Student: The site on this TIGR02391 family protein from Actinomycetes mixes glycine, alanine and greasy side chains with charged and polar ones. How does a small binder cover such a surface while satisfying its polar groups?

The target is: MIELPPRTAPVRRLSFEGLHPAVAEASADLFADGHFSRAVNEAFKLIEVRVRDLLGSETSGTKLMDEAFGGKAPRLNIPGHEGRSGQDEQTGFHAIFRGAMLGICNPGAHELVVEQDAQEALEYVALASLLHRRLDSSTAES

The starting minibinder is: SYDKILDAAFDKAKKAEPDDEELRKMLDDAKKMMKILIKNGDKYDKYNDLSDEEKANHQALLKLMAQHPGLFATIMKDFKDAAN

Predicted complex (target, then binder):
Amino acid sequence: MIELPPRTAPVRRLSFEGLHPAVAEASADLFADGHFSRAVNEAFKLIEVRVRDLLGSETSGTKLMDEAFGGKAPRLNIPGHEGRSGQDEQTGFHAIFRGAMLGICNPGAHELVVEQDAQEALEYVALASLLHRRLDSSTAES
Amino acid sequence: SYDKILDAAFDKAKKAEPDDEELRKMLDDAKKMMKILIKNGDKYDKYNDLSDEEKANHQALLKLMAQHPGLFATIMKDFKDAAN
């Protein structure tokens, strides 16, 4: 008997319902109006705003992510608690936050090509949602 | 120091996808960009300072994270576990 293949997932329908509330607030109206690249950009820019506010910093972009997550004694810990495994997770998420600021929120990066692809834009918005949830963990229980 | 650990984590993911040449290339390109991002410093504070190749690698990383979040999560878990 052939083992059944994994169920073909129904066409995945990403929506703002399951996403982080900050993403919905920043981007849902833009997305509904067809401003997909702007919706993506606003969801990621709100990450920058949240990190800046958490630090009380005047920096921005990749330098802000380095200030927040980098170094031997980072100012935000993700998940921030458990020895060597936590340090390596921190290093990975530092790179991810830095990469998002560099490639999505940076001048010159506004040409990210999702303007006419709603599904791809929603995938990027979902990535922003993941990062917002990681920030929640960093501010809740270090 | 993290270069070898990233190689191992991404190569393991590539072994799991022997027939998907597009995804295998995305994994190779994304790995290159992860190596750059993990090295701390001010090498790339502006997107326009990236070469055309580096921009393509960056897009591959963003696509991997956005379109293959489960696979990327596995890669990051393997990276975390192997780093210490």

Tutor: We can follow it mutation by mutation. The structures and binding changes here all come from computation, not measurement. Each step is compared with the parent sequence, the best design so far. Mutated residues are the binder's, and the partners they touch are the target's.

Student: Loop residue Asn48 only grazes Gly108. What does Asn48Leu do?

Tutor: Computed binding goes down sharply, and no reliable pose emerges. So faint a contact cannot explain that; perhaps asparagine helps shape the binder's loop.

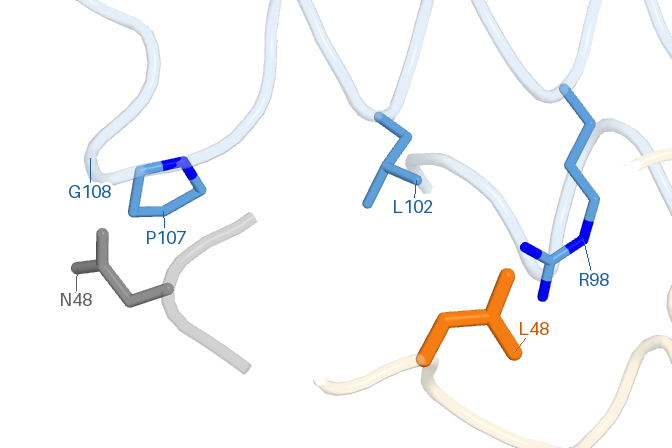
Asn48Leu overlaid on the parent's pose near Arg98, Leu102, Pro107 and Gly108, with the old side chain gray, the new one orange and target residues blue. Throughout, dashed lines are the polar contacts of just the one model drawn; the text counts only contacts that most of the models share.

Student: Met76, in helix 4, rests on Gly92 and Ile96. What about Met76Leu?

Tutor: Predicted binding goes down, and the binder's placement becomes uncertain. Unbranched methionine may settle against the small glycine more easily.

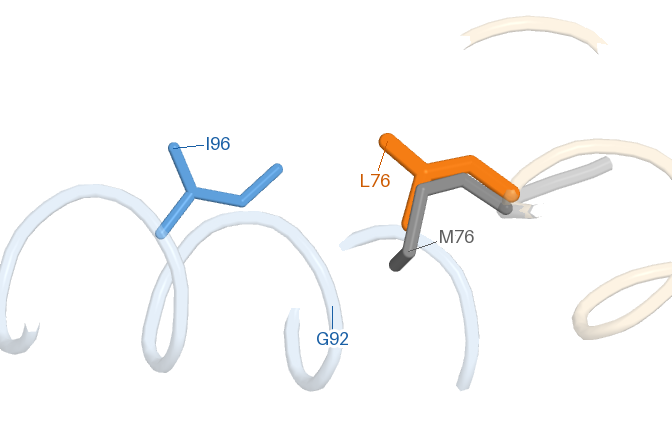
Met76Leu beside the target's Gly92 and Ile96.

Student: Tyr47 covers Leu102, Gly103, Asn106, Gly108 and Ala109 from the loop, with a backbone hydrogen bond to Asn106. And Tyr47Val?

Tutor: Computed binding goes up, so this becomes the parent sequence. Valine touches Asn106, Gly108 and Leu112. The binder's Lys55 and His58 now meet Leu112 too, and its Gln59 hydrogen-bonds to that residue's backbone, though His58 loses a bond to Gly103. Removing the ring probably lets Leu112 nestle against helix 3.

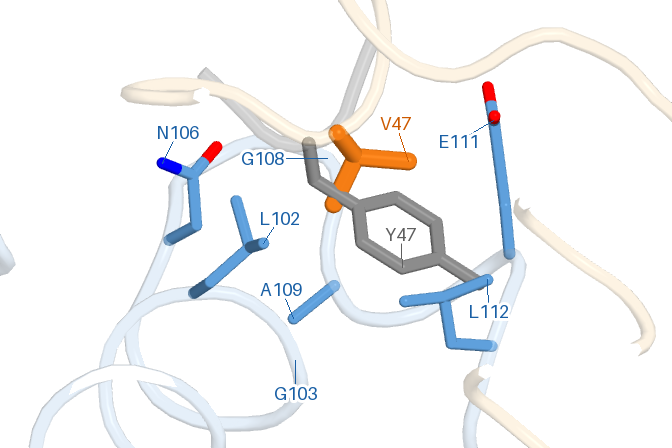
Tyr47Val among the target's Leu102, Gly103, Asn106, Gly108, Ala109 and Leu112.

Student: His68, in a loop, has no lasting partner. How does His68Tyr fare?

Tutor: Modelled binding goes down a long way. Tyrosine brushes Arg7, and the binder's Glu17 forms a salt bridge there, but its Val47 leaves Asn106 and its Lys55 and His58 leave Leu112. The binder may be shifting at the expense of better contacts.

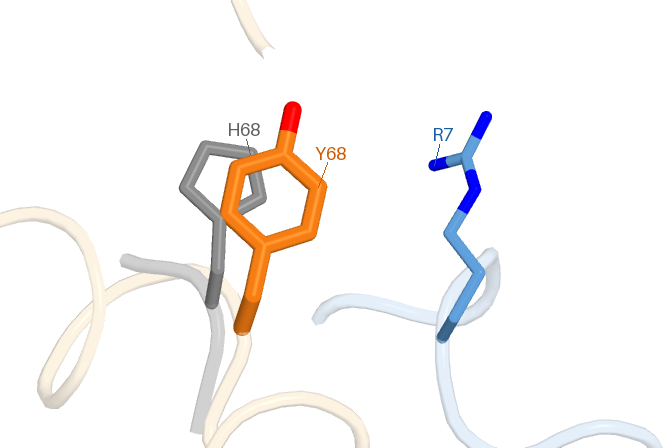
His68Tyr near the target's Arg7.

Student: Next is Lys46Asn, at a loop position that just reaches Leu102 and Asn106.

Tutor: Down goes computed binding. Asparagine lies against Asn106, but the binder's Lys55, His58 and Gln59 all lose Leu112, which is the likely cost.

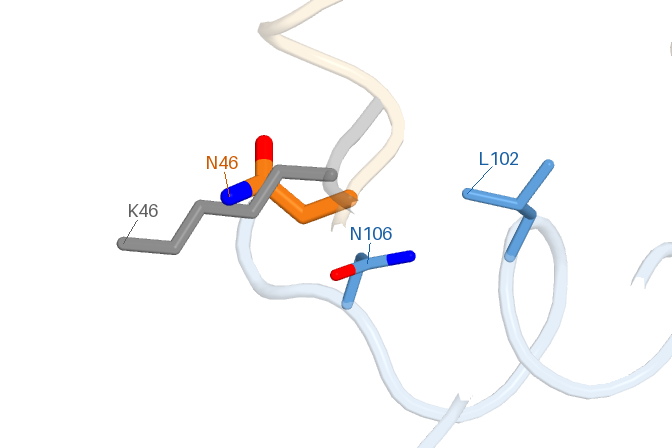
Lys46Asn with the target's Leu102 and Asn106.

Student: Asp45 forms salt bridges with Lys63 and Arg98, a hydrogen bond to Thr62 and a backbone one to Asn106. What happens with Asp45Met?

Tutor: Predicted binding goes down steeply. Methionine leans on Arg98 and Leu102, with a backbone hydrogen bond to Thr62, but both salt bridges vanish and the loop's bonds to Arg98 rearrange. A neutral chain seems a poor partner for two positive charges.

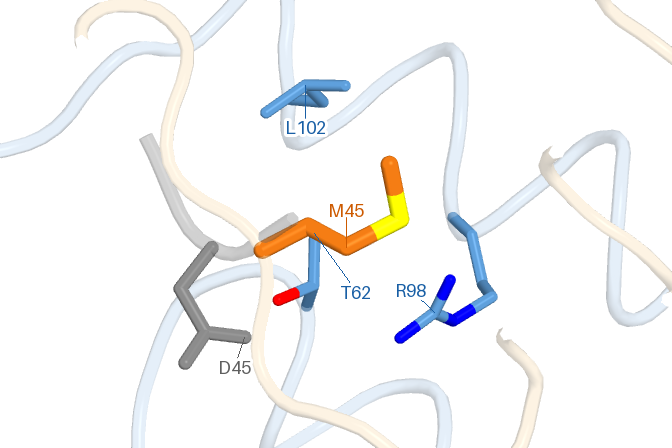
Asp45Met near Thr62, Arg98 and Leu102, with the old binder overlaid on the new pose.

Student: Val47 sits against Asn106, Gly108 and Leu112. What of Val47Gln?

Tutor: There computed binding goes down heavily, with no trustworthy pose. Since valine outdoes both tyrosine and glutamine, the spot probably suits something compact and nonpolar.

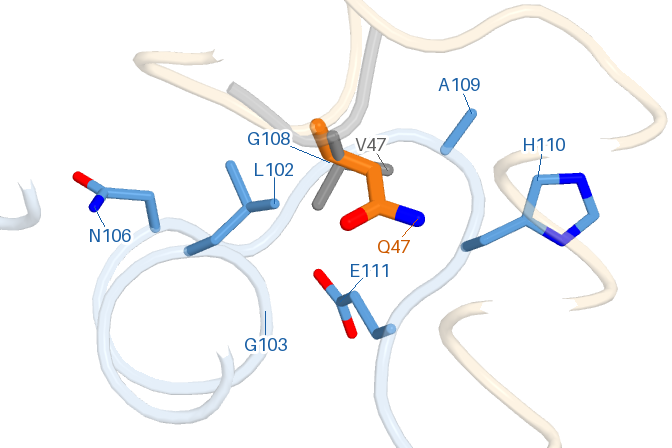
Val47Gln near the target's Leu102, Gly103, Asn106, Gly108 and Ala109.

Student: Asp42, at the end of helix 2, makes glancing contact with Arg98. And Asp42Pro?

Tutor: Expected binding goes down greatly, and the docking is left in doubt. Proline lacks a backbone NH and may distort the turn, where the binder's Gly41 and Tyr44 hydrogen-bond to Arg98.

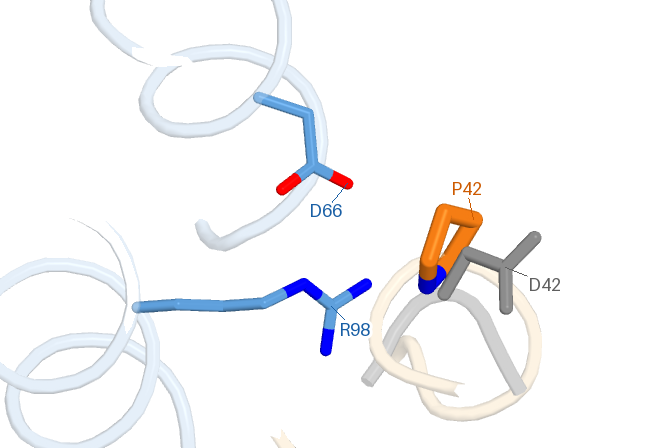
Asp42Pro near the target's Asp66 and Arg98.

Student: Phe72, in helix 4, lies on Ile96. What does Phe72His give?

Tutor: Computed binding goes down by a wide margin, without a dependable pose. A polar ring is presumably a poor cover for isoleucine, and it may also unsettle the binder's core.

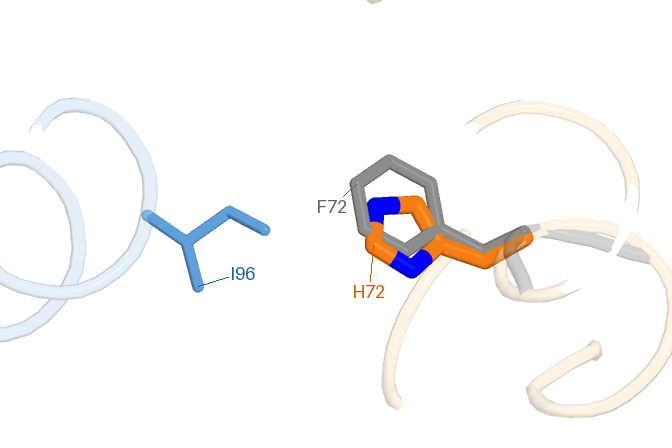
Phe72His overlaid on the parent's pose beside Ile96.

Student: His58, in helix 3, touches Gly99, Leu102 and Leu112, and hydrogen-bonds to the Gly99 backbone. How about His58Leu?

Tutor: Predicted binding goes up substantially, and the mutation joins Val47 in the parent sequence. Leucine keeps all three partners and adds Gly103. Glycines leave a shallow hollow beside the target's leucines, and filling it with hydrocarbon apparently outweighs the lost hydrogen bond.

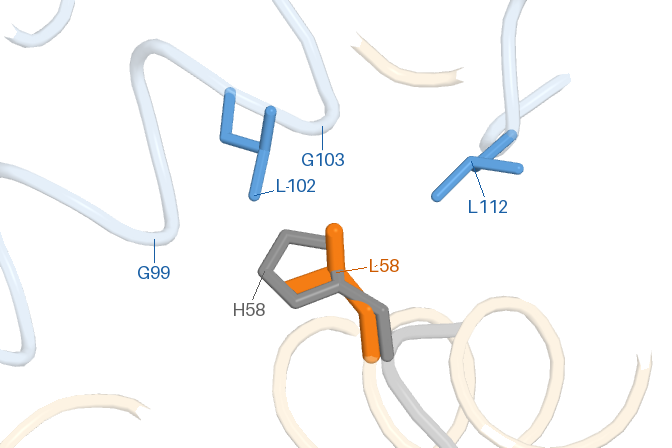
His58Leu among the target's Gly99, Leu102, Gly103 and Leu112.

Student: Loop residue Leu50 meets Leu102. What follows from Leu50Phe?

Tutor: Modelled binding goes down. The ring still meets only Leu102, while the binder's Asp45 stops packing against Lys63. The extra bulk may nudge the loop.

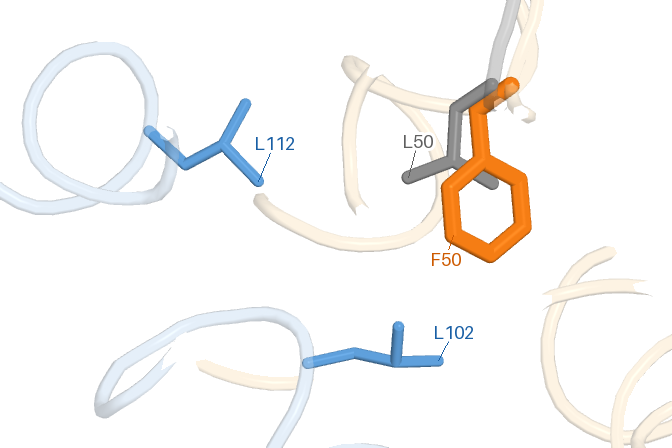
Leu50Phe with the target's Leu102 and Leu112.

Student: In this parent sequence, Asn48 skims Ala109 and His110. What does Asn48Leu do here?

Tutor: Once more computed binding goes down sharply, with no credible pose. The same result in two backgrounds fits a role in shaping the loop, though it doesn't prove one.

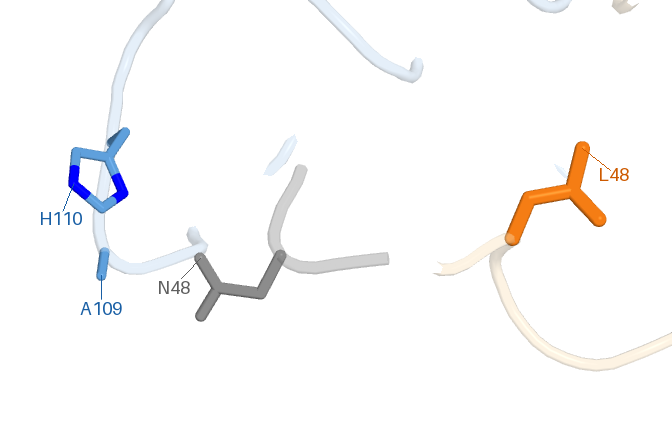
Asn48Leu overlaid on the parent's pose near Ala109 and His110.

Student: Ile38, in helix 2, presses on Thr91. And Ile38Val?

Tutor: Predicted binding goes down. Valine still reaches Thr91, but with one carbon fewer it probably fits less snugly.

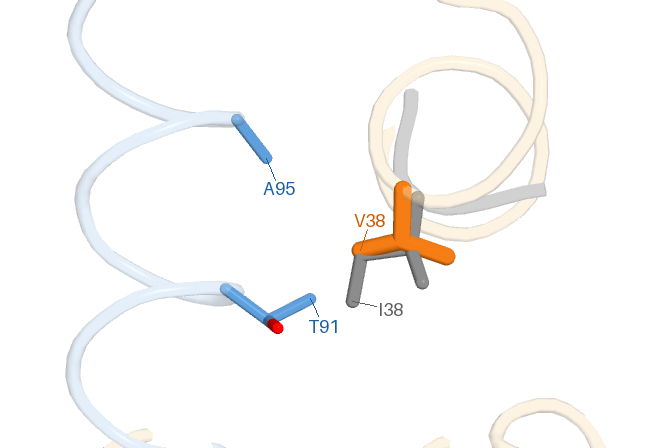
Ile38Val beside the target's Thr91 and Ala95.

Student: A turn earlier, Met34 rests on Ala95. What about Met34Leu?

Tutor: Computed binding holds about level, and the parent sequence keeps methionine. Leucine hardly reaches Ala95, and the binder's Asp45 comes near the like-charged Asp66. Close contact at position 34 seems to count for little.

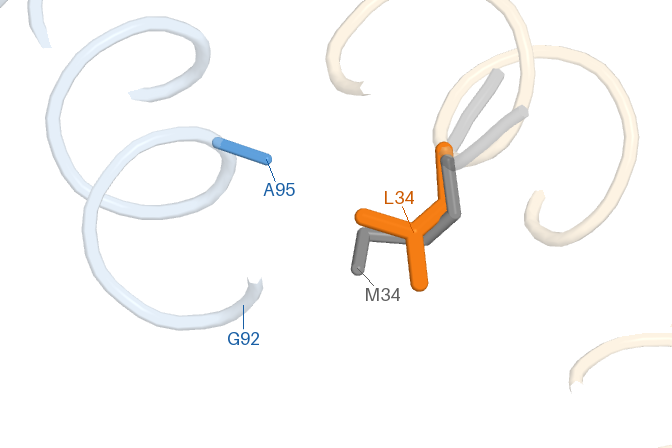
Met34Leu near the target's Gly92 and Ala95.

Student: Lys55, in helix 3, lies along Leu112. How does Lys55Met turn out?

Tutor: Expected binding goes down markedly. Methionine keeps the Leu112 contact. The binder's Asp45 approaches Asp66, but it also does so in the neutral Met34Leu, so the contacts leave this unexplained.

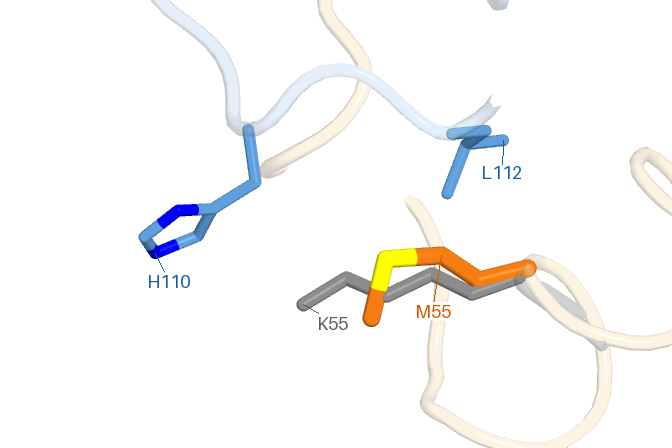
Lys55Met with the target's His110 and Leu112.

Student: Leu37, in helix 2, spans Ala95 and Gly99. What does Leu37Pro bring?

Tutor: Computed binding goes down drastically, and no convincing complex forms. Proline likely kinks the helix as well as removing leucine's reach.

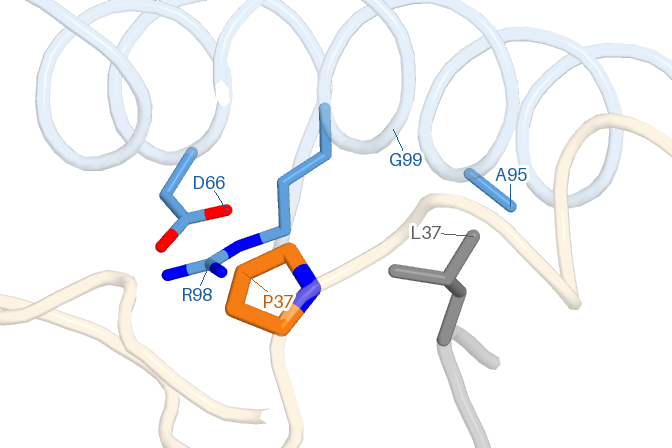
Leu37Pro overlaid on the parent's pose near Asp66, Ala95, Arg98 and Gly99.

Student: Leu58 contacts Gly99, Leu102, Gly103 and Leu112. And Leu58Thr?

Tutor: Modelled binding goes down. Threonine keeps only Leu112, and new contacts from the binder's Leu37 to Arg98 and its Gln67 to Glu120 don't compensate. Threonine looks too short for the hollow, and histidine too polar.

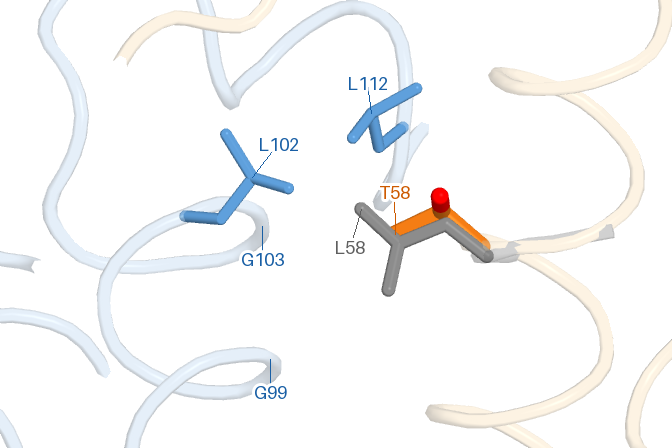
Leu58Thr among the target's Gly99, Leu102, Gly103 and Leu112.

Student: Leu62, also in helix 3, sits on Gly103, Ile104 and Val113. What of Leu62Glu?

Tutor: Predicted binding goes down severely. Glutamate retains just Ile104, and the binder's Leu58 slips off Gly99. Burying a charge against this nonpolar patch is probably costly.

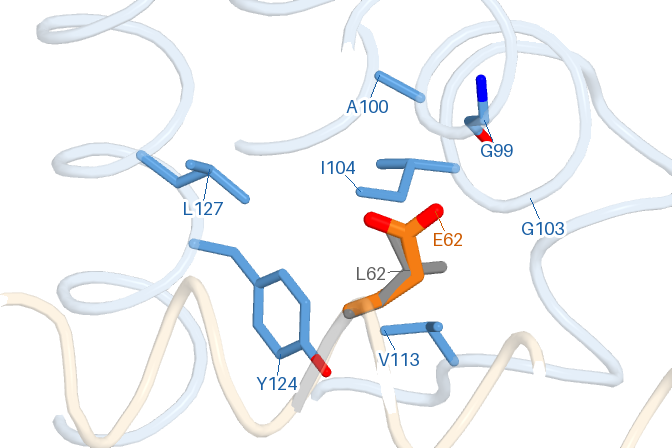
Leu62Glu near the target's Gly99, Gly103, Ile104, Val113 and Tyr124.

Student: What about Leu37Ile, where leucine covers Ala95 and Gly99?

Tutor: Computed binding goes down a great deal. Isoleucine keeps Ala95 but trades Gly99 for Arg98. With proline also faring poorly, leucine's shape and ease in a helix seem to matter, beyond mere greasiness.

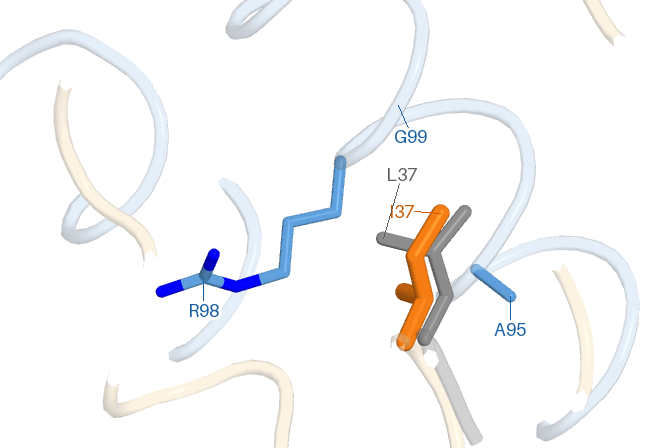
Leu37Ile beside the target's Ala95, Arg98 and Gly99.

Student: Which design comes out best overall?

Tutor: The one carrying Tyr47Val and His58Leu. Its predicted binding is far above the starting design's, and its interface is modelled with confidence.

Its sequence is: SYDKILDAAFDKAKKAEPDDEELRKMLDDAKKMMKILIKNGDKYDKVNDLSDEEKANLQALLKLMAQHPGLFATIMKDFKDAAN

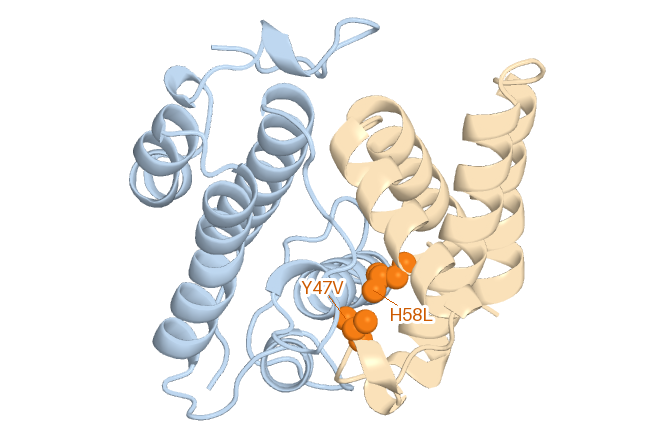
The final complex, with the target pale blue, the binder pale orange and the changed side chains Val47 and Leu58 as orange spheres.

Student: So what does this target want from a binder?

Tutor: The predictions favor closely fitted nonpolar side chains along the target's glycine-bearing helix: the binder's Leu58 over Gly99 and Gly103, Leu37 over Ala95 and Gly99, Leu62 on Ile104, Phe72 and Met76 on Ile96, and Ile38 on Thr91. They favor a compact valine at binder position 47, with helix 3 resting on the target's Leu112, and an aspartate at 45 facing the target's Lys63 and Arg98. The binder's Lys46, Asn48, Lys55 and His68 are also best kept, for less clear reasons.

They argue against polar or charged groups on the greasy patches, proline in helix 2 and extra bulk at binder position 50. Even swaps between similar nonpolar residues call for care, since those at 37, 38 and 76 all lower computed binding.